A minibinder for a bacterial DUF4325 domain-containing protein

The starting design is a 63-residue minibinder that lays two helices against a bacterial DUF4325 domain-containing protein.

Target sequence: MVSMAYKKIELENNQTLIISDLSREISADAYVVIMKANIEINIEKELFFEAPLSDFKFEDILATLGDKVIYEYKIERNFIMSKEKDRVFETLVKTFLDNLGQYVAKPNFPGKFILKEYKDRIK

Starting design: MTAEEALEQMKITKKKIEAKRVEFRATYNAGRDHDEVVRVFAQLAGIYYTYDDLYMLWRALRQ

Co-folded model of the target and the binder:
Amino acid sequence: MVSMAYKKIELENNQTLIISDLSREISADAYVVIMKANIEINIEKELFFEAPLSDFKFEDILATLGDKVIYEYKIERNFIMSKEKDRVFETLVKTFLDNLGQYVAKPNFPGKFILKEYKDRIK
Amino acid sequence: MTAEEALEQMKITKKKIEAKRVEFRATYNAGRDHDEVVRVFAQLAGIYYTYDDLYMLWRALRQ
Repeated sequence: MVSMAYKKIELENNQTLIISDLSREISADAYVVIMKANIEINIEKELFFEAPLSDFKFEDILATLGDKVIYEYKIERNFIMSKEKDRVFETLVKTFLDNLGQYVAKPNFPGKFILKEYKDRIK
Repeated sequence: MTAEEALEQMKITKKKIEAKRVEFRATYNAGRDHDEVVRVFAQLAGIYYTYDDLYMLWRALRQ
């Protein structure tokens, strides 16, 4: 089954959030409901205006990570009745957007996430 | 459990959601690292799942 984009959202920090419905039927009248949220973040100097680099160098980050990183959040709920599938998926989306979605929309999130990925890579 | 009892548990769980949302916002506003923010969100999401389970149970019980 081909996954389908449920929503594309332009965040206030100029990143594009893509929400995908990866749900699958697992038996007669039952689903695993799966929501995935992705942000593809192009690594650019301007992102670090809001998230200062301190002792790290942009050129080192770029050499280590390449030109982009991908933020991903994925959640699943198992054994959801088919009549509840759409409602449960929309609840997962709303819960994400109302909470973690606000964190990833902050001006300093893209730069901070890149720094986290860089620090994790050089450990 | 009766439908009335399930509804009462939903009200209690909703209060827990609102309290955890305050903690979640404080976590990322305090500049905590990404892994901690995600961990606190996982706690919040778990309470939402409990609420939704109670909602589905309440609907079944009131029939």

The binder's first helix meets the target between D98 and K106. Its second runs from target K116, past Y103, L100 and Y73, to a charged patch formed by target R77, E84 and R87. Every structure and outcome here is computed, and none is measured in a laboratory. Mutations always refer to the binder, and each variant is compared with the working design, the best so far.

What happens with R21->K and D52->L? Binder R21 hydrogen-bonds to target N99 and the backbone of D98, while binder D52 forms salt bridges with target R77 and R87.

Result: Predicted binding is weaker, and the starting design stays. K21 only grazes target N99, and L52 rests against target V88 and T91. Nonpolar contact probably fails to repay the lost polar bonds, though either mutation could be responsible.

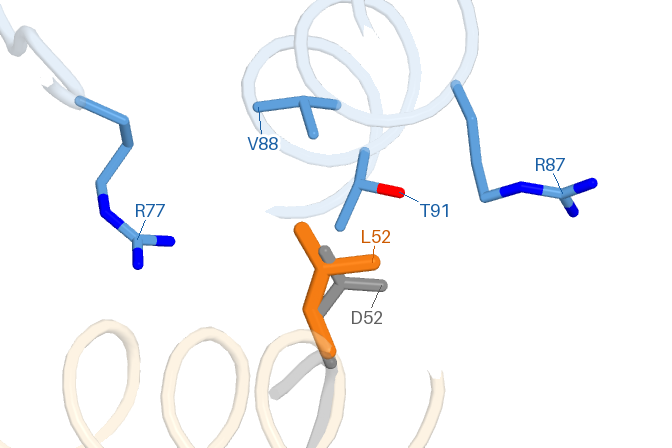
D52->L beside target R77, R87, V88 and T91, with the old side chain gray, the new one orange and target residues blue. Each close-up shows one of several predicted models, with close polar atoms joined by dashes; the text goes by what most predictions agree on, which may be fewer bonds.

Neither R25 nor V38 of the binder keeps a steady hold on the target. How do R25->F and V38->M fare?

Result: The variant ranks higher and becomes the working design. F25 lies against target Q102, M38 reaches target Y73 and L100, and binder Y28 gains a hydrogen bond to target Q102. Both new side chains plausibly bury more surface, so neither gets sole credit.

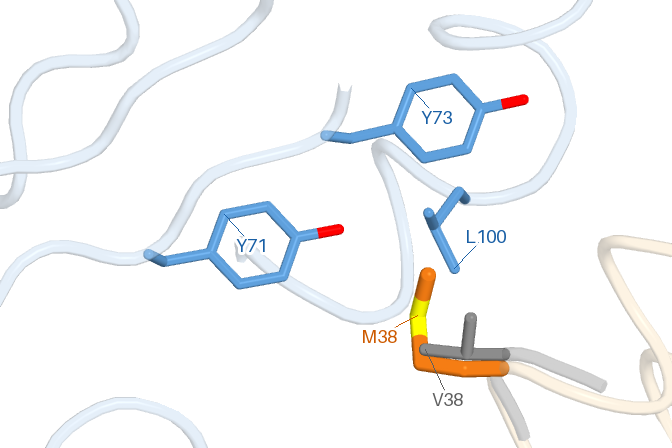
V38->M with target Y71, Y73 and L100.

What about Y48->E with R59->K? Y48 touches target T95 and now hydrogen-bonds to N99, while R59 pairs with target E84 near the like charge of R87.

Result: The ranking is about level, and neither mutation is kept. E48 touches and hydrogen-bonds to target T95, and K59 has the same charged neighbours as the arginine. Similar interactions seem to replace the old ones.

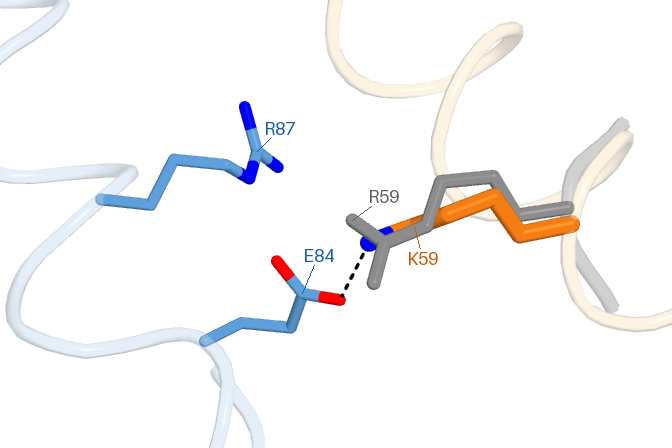
R59->K with target E84 and R87.

Binder F25 leans on target Q102. Binder H34 sits among target Y71, Y103, F113 and K116, hydrogen-bonding to Y103. What follows from F25->S and H34->M?

Result: Predicted binding hardly changes, so the working design stands. S25 loses steady contact. M34 gives up target Y71 and the hydrogen bond but adds target F109 and K112. That packing may offset the losses, or the lost contacts may matter little.

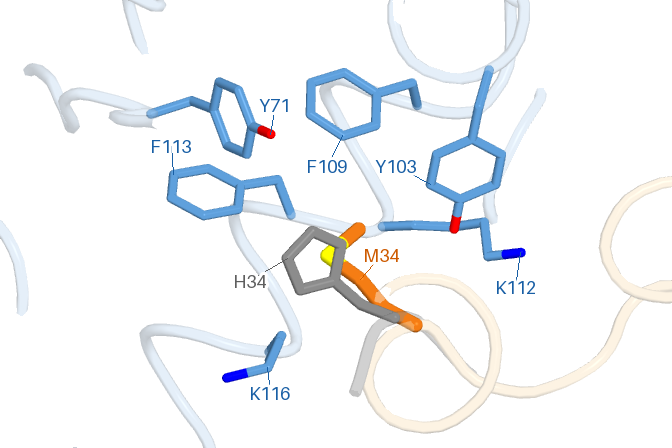
H34->M among target Y71, Y103, F109, K112, F113 and K116.

Where do F24->S and F41->L lead? Both phenylalanines press against target N99 and L100, and F41 also meets target Y73, T95 and F96.

Result: This variant scores far below the working design and is dropped. It cannot be placed reliably on the target, so its contacts are unknown. Shrinking both side chains probably leaves the middle of the interface underfilled.

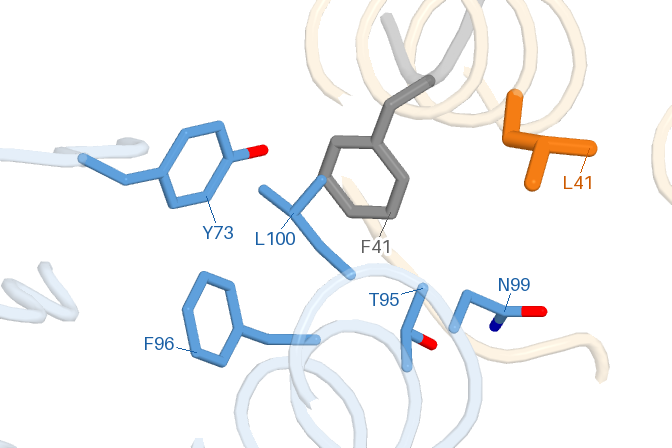
F41->L laid onto the earlier design's pose, with target Y73, T95, F96, N99 and L100.

Suppose the mutations are F24->H, at that same contact with target N99 and L100, and D53->E, at a salt bridge to target R77. What then?

Result: It ranks about the same and is not carried forward. H24 loses target L100 but touches N99 and hydrogen-bonds to its backbone, and E53 keeps the salt bridge. Binder R21 loses its bond to target D98, while binder F25 picks up target N99. Preserving a ring and a negative charge may be enough here.

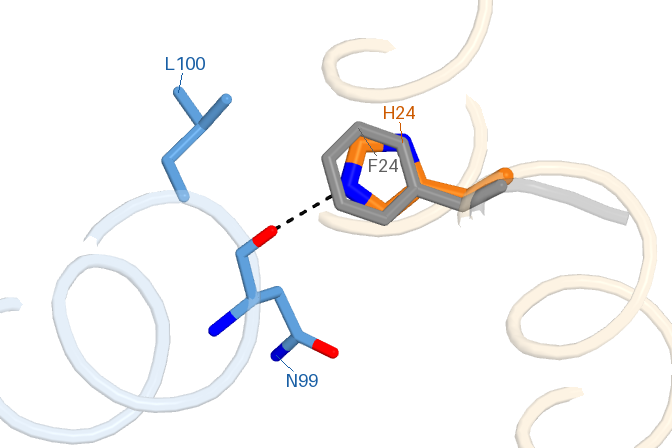
F24->H with target N99 and L100.

How does the design respond to R21->P and D35->G? R21 supplies hydrogen bonds to target D98 and N99, and D35 pairs with target K116.

Result: Predicted binding is far weaker, with no dependable placement, and the pair is discarded. Neither replacement can reproduce those side-chain interactions. Proline and glycine also tend to destabilize helices, so the binder's fold may suffer.

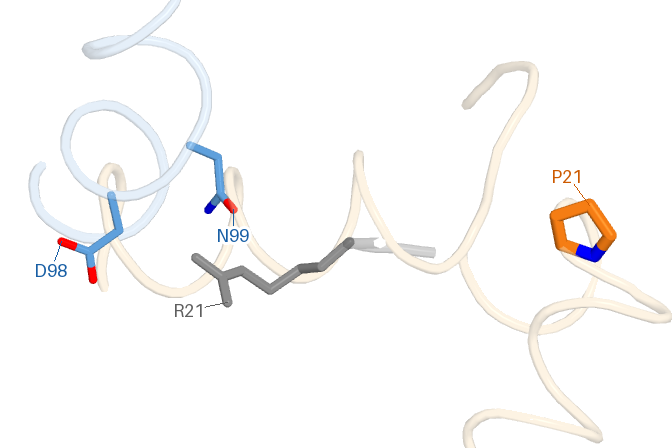
R21->P overlaid on the earlier design's pose, with target D98 and N99.

Binder Y28 rests on target Y103 and K106 and hydrogen-bonds to Q102, while G31, in the binder's loop, brushes target K112. What do Y28->H and G31->E do?

Result: The ranking barely moves, and the working design is unchanged. H28 still meets target Y103 and K106 without the hydrogen bond, which suggests that bond is dispensable. E31 forms no salt bridge with target K112 despite its opposite charge.

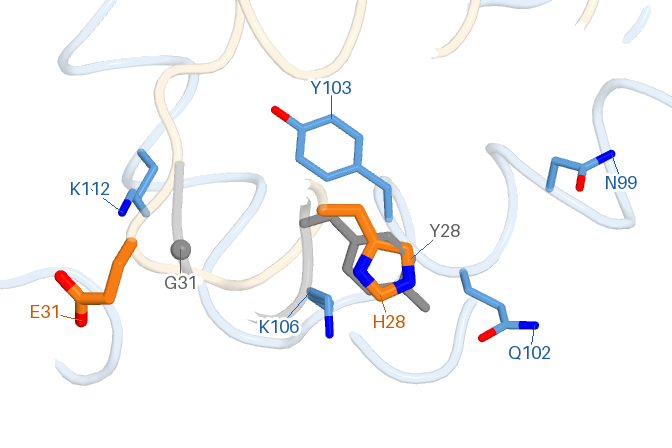
Y28->H and G31->E with target N99, Q102, Y103, K106 and K112.

What if F25->S comes with L44->S? F25 contacts target Q102, and L44 covers target N99.

Result: The variant ranks far lower and is set aside, its position on the target uncertain. Since F25->S is tolerated alongside H34->M, suspicion falls on L44->S, where a small polar side chain would remove packing near the centre of the interface.

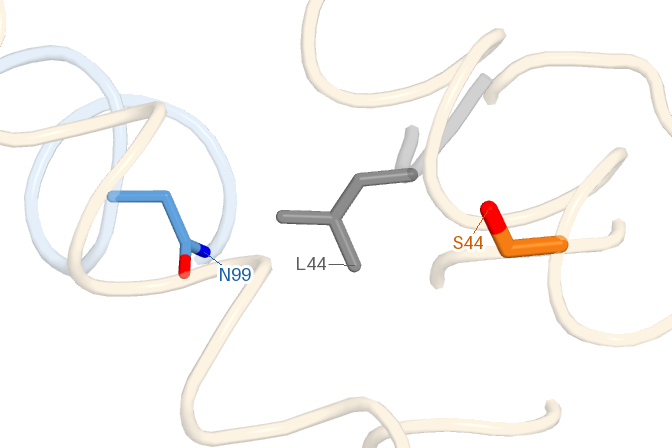
L44->S laid onto the earlier design's pose, with target N99.

Now take L44->R, again beside target N99, and D52->F, at the salt bridges to target R77 and R87. Which way does the ranking go?

Result: It scores far below the working design, which stays, and no trustworthy arrangement emerges. Arginine may bury a charge where leucine fits, and phenylalanine cannot balance the target's arginines. Either could explain the fall.

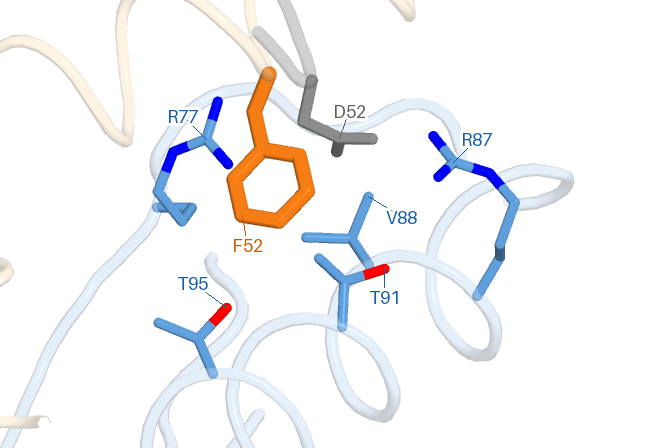
D52->F overlaid on the earlier design's pose, with target R77, R87, V88, T91 and T95.

D33, in the binder's loop, has no lasting target contact. Binder Y49 hydrogen-bonds to target Y73 and lies against I75, R77 and L92. What comes of D33->P and Y49->I?

Result: Predicted binding is stronger, and both mutations enter the working design. The contacts do not explain this: P33 stays clear of the target, I49 retains only target R77, and binder Y28 loses its hydrogen bond to target Q102. Proline might steady the loop leading into the second helix, but its effect is not isolated.

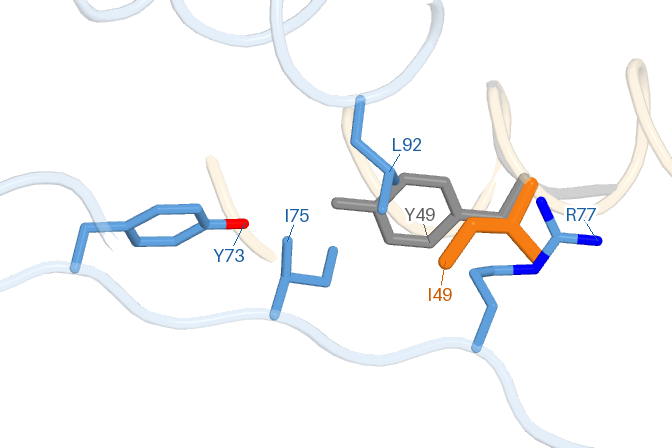
Y49->I with target Y73, I75, R77 and L92.

How do M38->L and Y55->Q compare? M38 spans target Y73 and L100, and Y55 lies against target R87.

Result: The pair ranks lower and is left behind. L38 keeps target L100 but loses Y73, and Q55 scarcely reaches target R87. Methionine's reach, tyrosine's broad ring, or both appear useful.

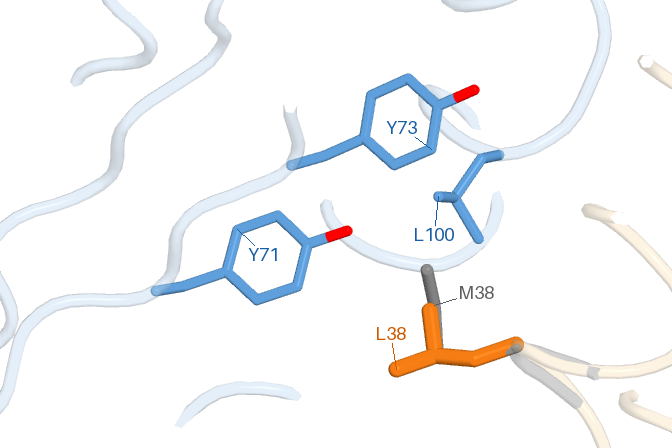
M38->L with target Y71, Y73 and L100.

Binder D35 pairs with target K116, close to the like charge of D120, and binder F41 nestles among target Y73, T95, N99 and L100. What should we expect from D35->E and F41->R?

Result: Modelled binding is much weaker, no reliable complex is predicted, and neither mutation is kept. D35->E preserves the charge, so the likelier cause is arginine entering a largely nonpolar site.

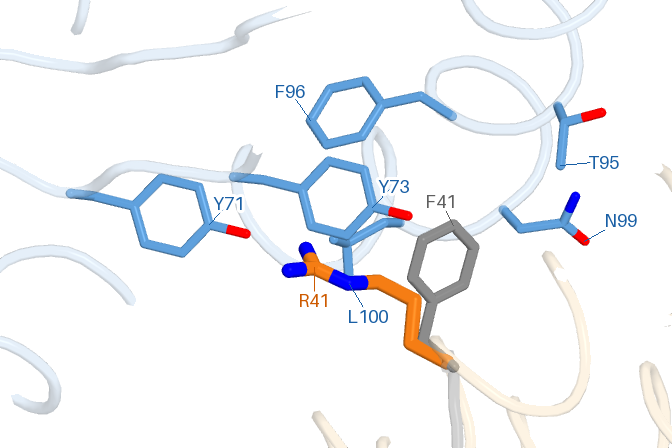
F41->R laid onto the earlier design's pose, with target Y71, Y73, T95, F96, N99 and L100.

And R21->E with Y48->E? Both original residues hydrogen-bond to target N99, with R21 also bonding to the target's D98 backbone and Y48 touching target T95.

Result: This variant ranks far lower, has no settled placement and is dropped. Y48->E is tolerated in an earlier pairing, which points toward R21->E or the combination. Glutamate cannot donate arginine's hydrogen bonds and may be repelled by target D98.

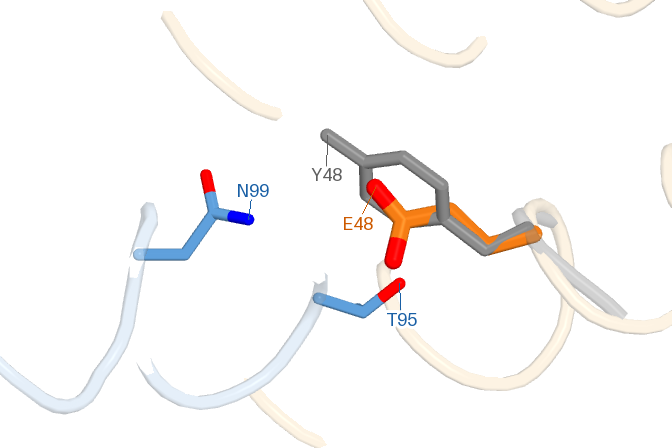
Y48->E overlaid on the earlier design's pose, with target T95 and N99.

Binder Y28 now touches target Q102, Y103 and K106, and binder R59 still pairs with target E84 near R87. What is the effect of Y28->I and R59->K?

Result: The variant scores above the working design and replaces it. I28 holds target Y103 and K106, K59 keeps the salt bridge, and the backbone of binder R32 gains a hydrogen bond to target K112. The smaller isoleucine may let the loop settle closer, though a contribution from K59 cannot be excluded.

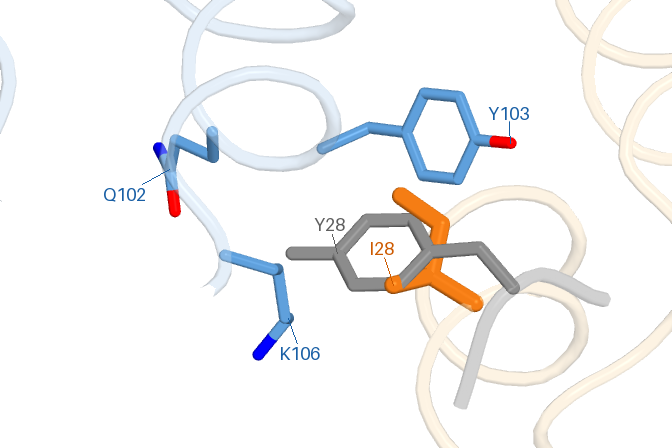
Y28->I with target Q102, Y103 and K106.

What do R32->K and I49->H bring? R32 bonds through its backbone to target K112, and I49 rests on target R77.

Result: Predicted binding is essentially unchanged, and the working design stays. K32 keeps the bond, as suits a backbone interaction. H49 adds contact with target I75 without evident benefit.

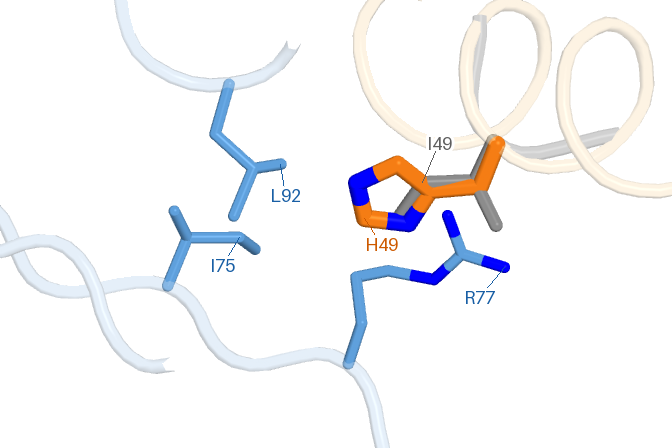
I49->H with target I75, R77 and L92.

The best design overall carries R25->F, Y28->I, D33->P, V38->M, Y49->I and R59->K. It ranks far higher than the start, and its interface is predicted with confidence.

Final design: MTAEEALEQMKITKKKIEAKRVEFFATINAGRPHDEVMRVFAQLAGIYITYDDLYMLWKALRQ

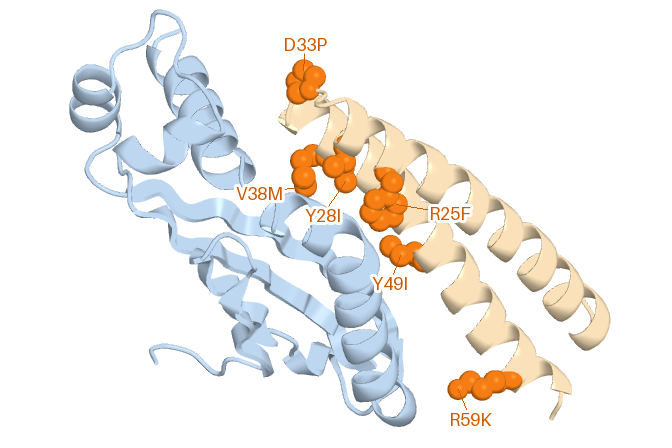
The whole final complex, with the target pale blue, the binder pale orange and side chains that differ from the start as orange spheres.

So what does this target want from a binder? Because the mutations come in pairs, the lessons for single positions are inferences. At the centre, the predictions favor bulky, uncharged side chains around target N99 and L100: a ring at binder position 24, phenylalanine at 41 and leucine at 44, with methionine at 38 reaching target Y73. Beside them, they favor arginine at 21, donating hydrogen bonds to target D98 and N99.

At the charged patch, the favored designs have acids at binder 52 and 53 facing the target's arginines, tyrosine at 55 against target R87, and a positive residue at 59 for target E84. Around the loop, they have isoleucine at 28 against target Y103 and K106, and proline at 33. Binder positions 25, 34, 48 and 49 appear more accommodating, and extra contact there does not guarantee a higher rank.

The predictions disfavor variants that shrink the central side chains or put a charge at 41 or 44, replace R21, make position 52 nonpolar, or place proline and glycine within the helices.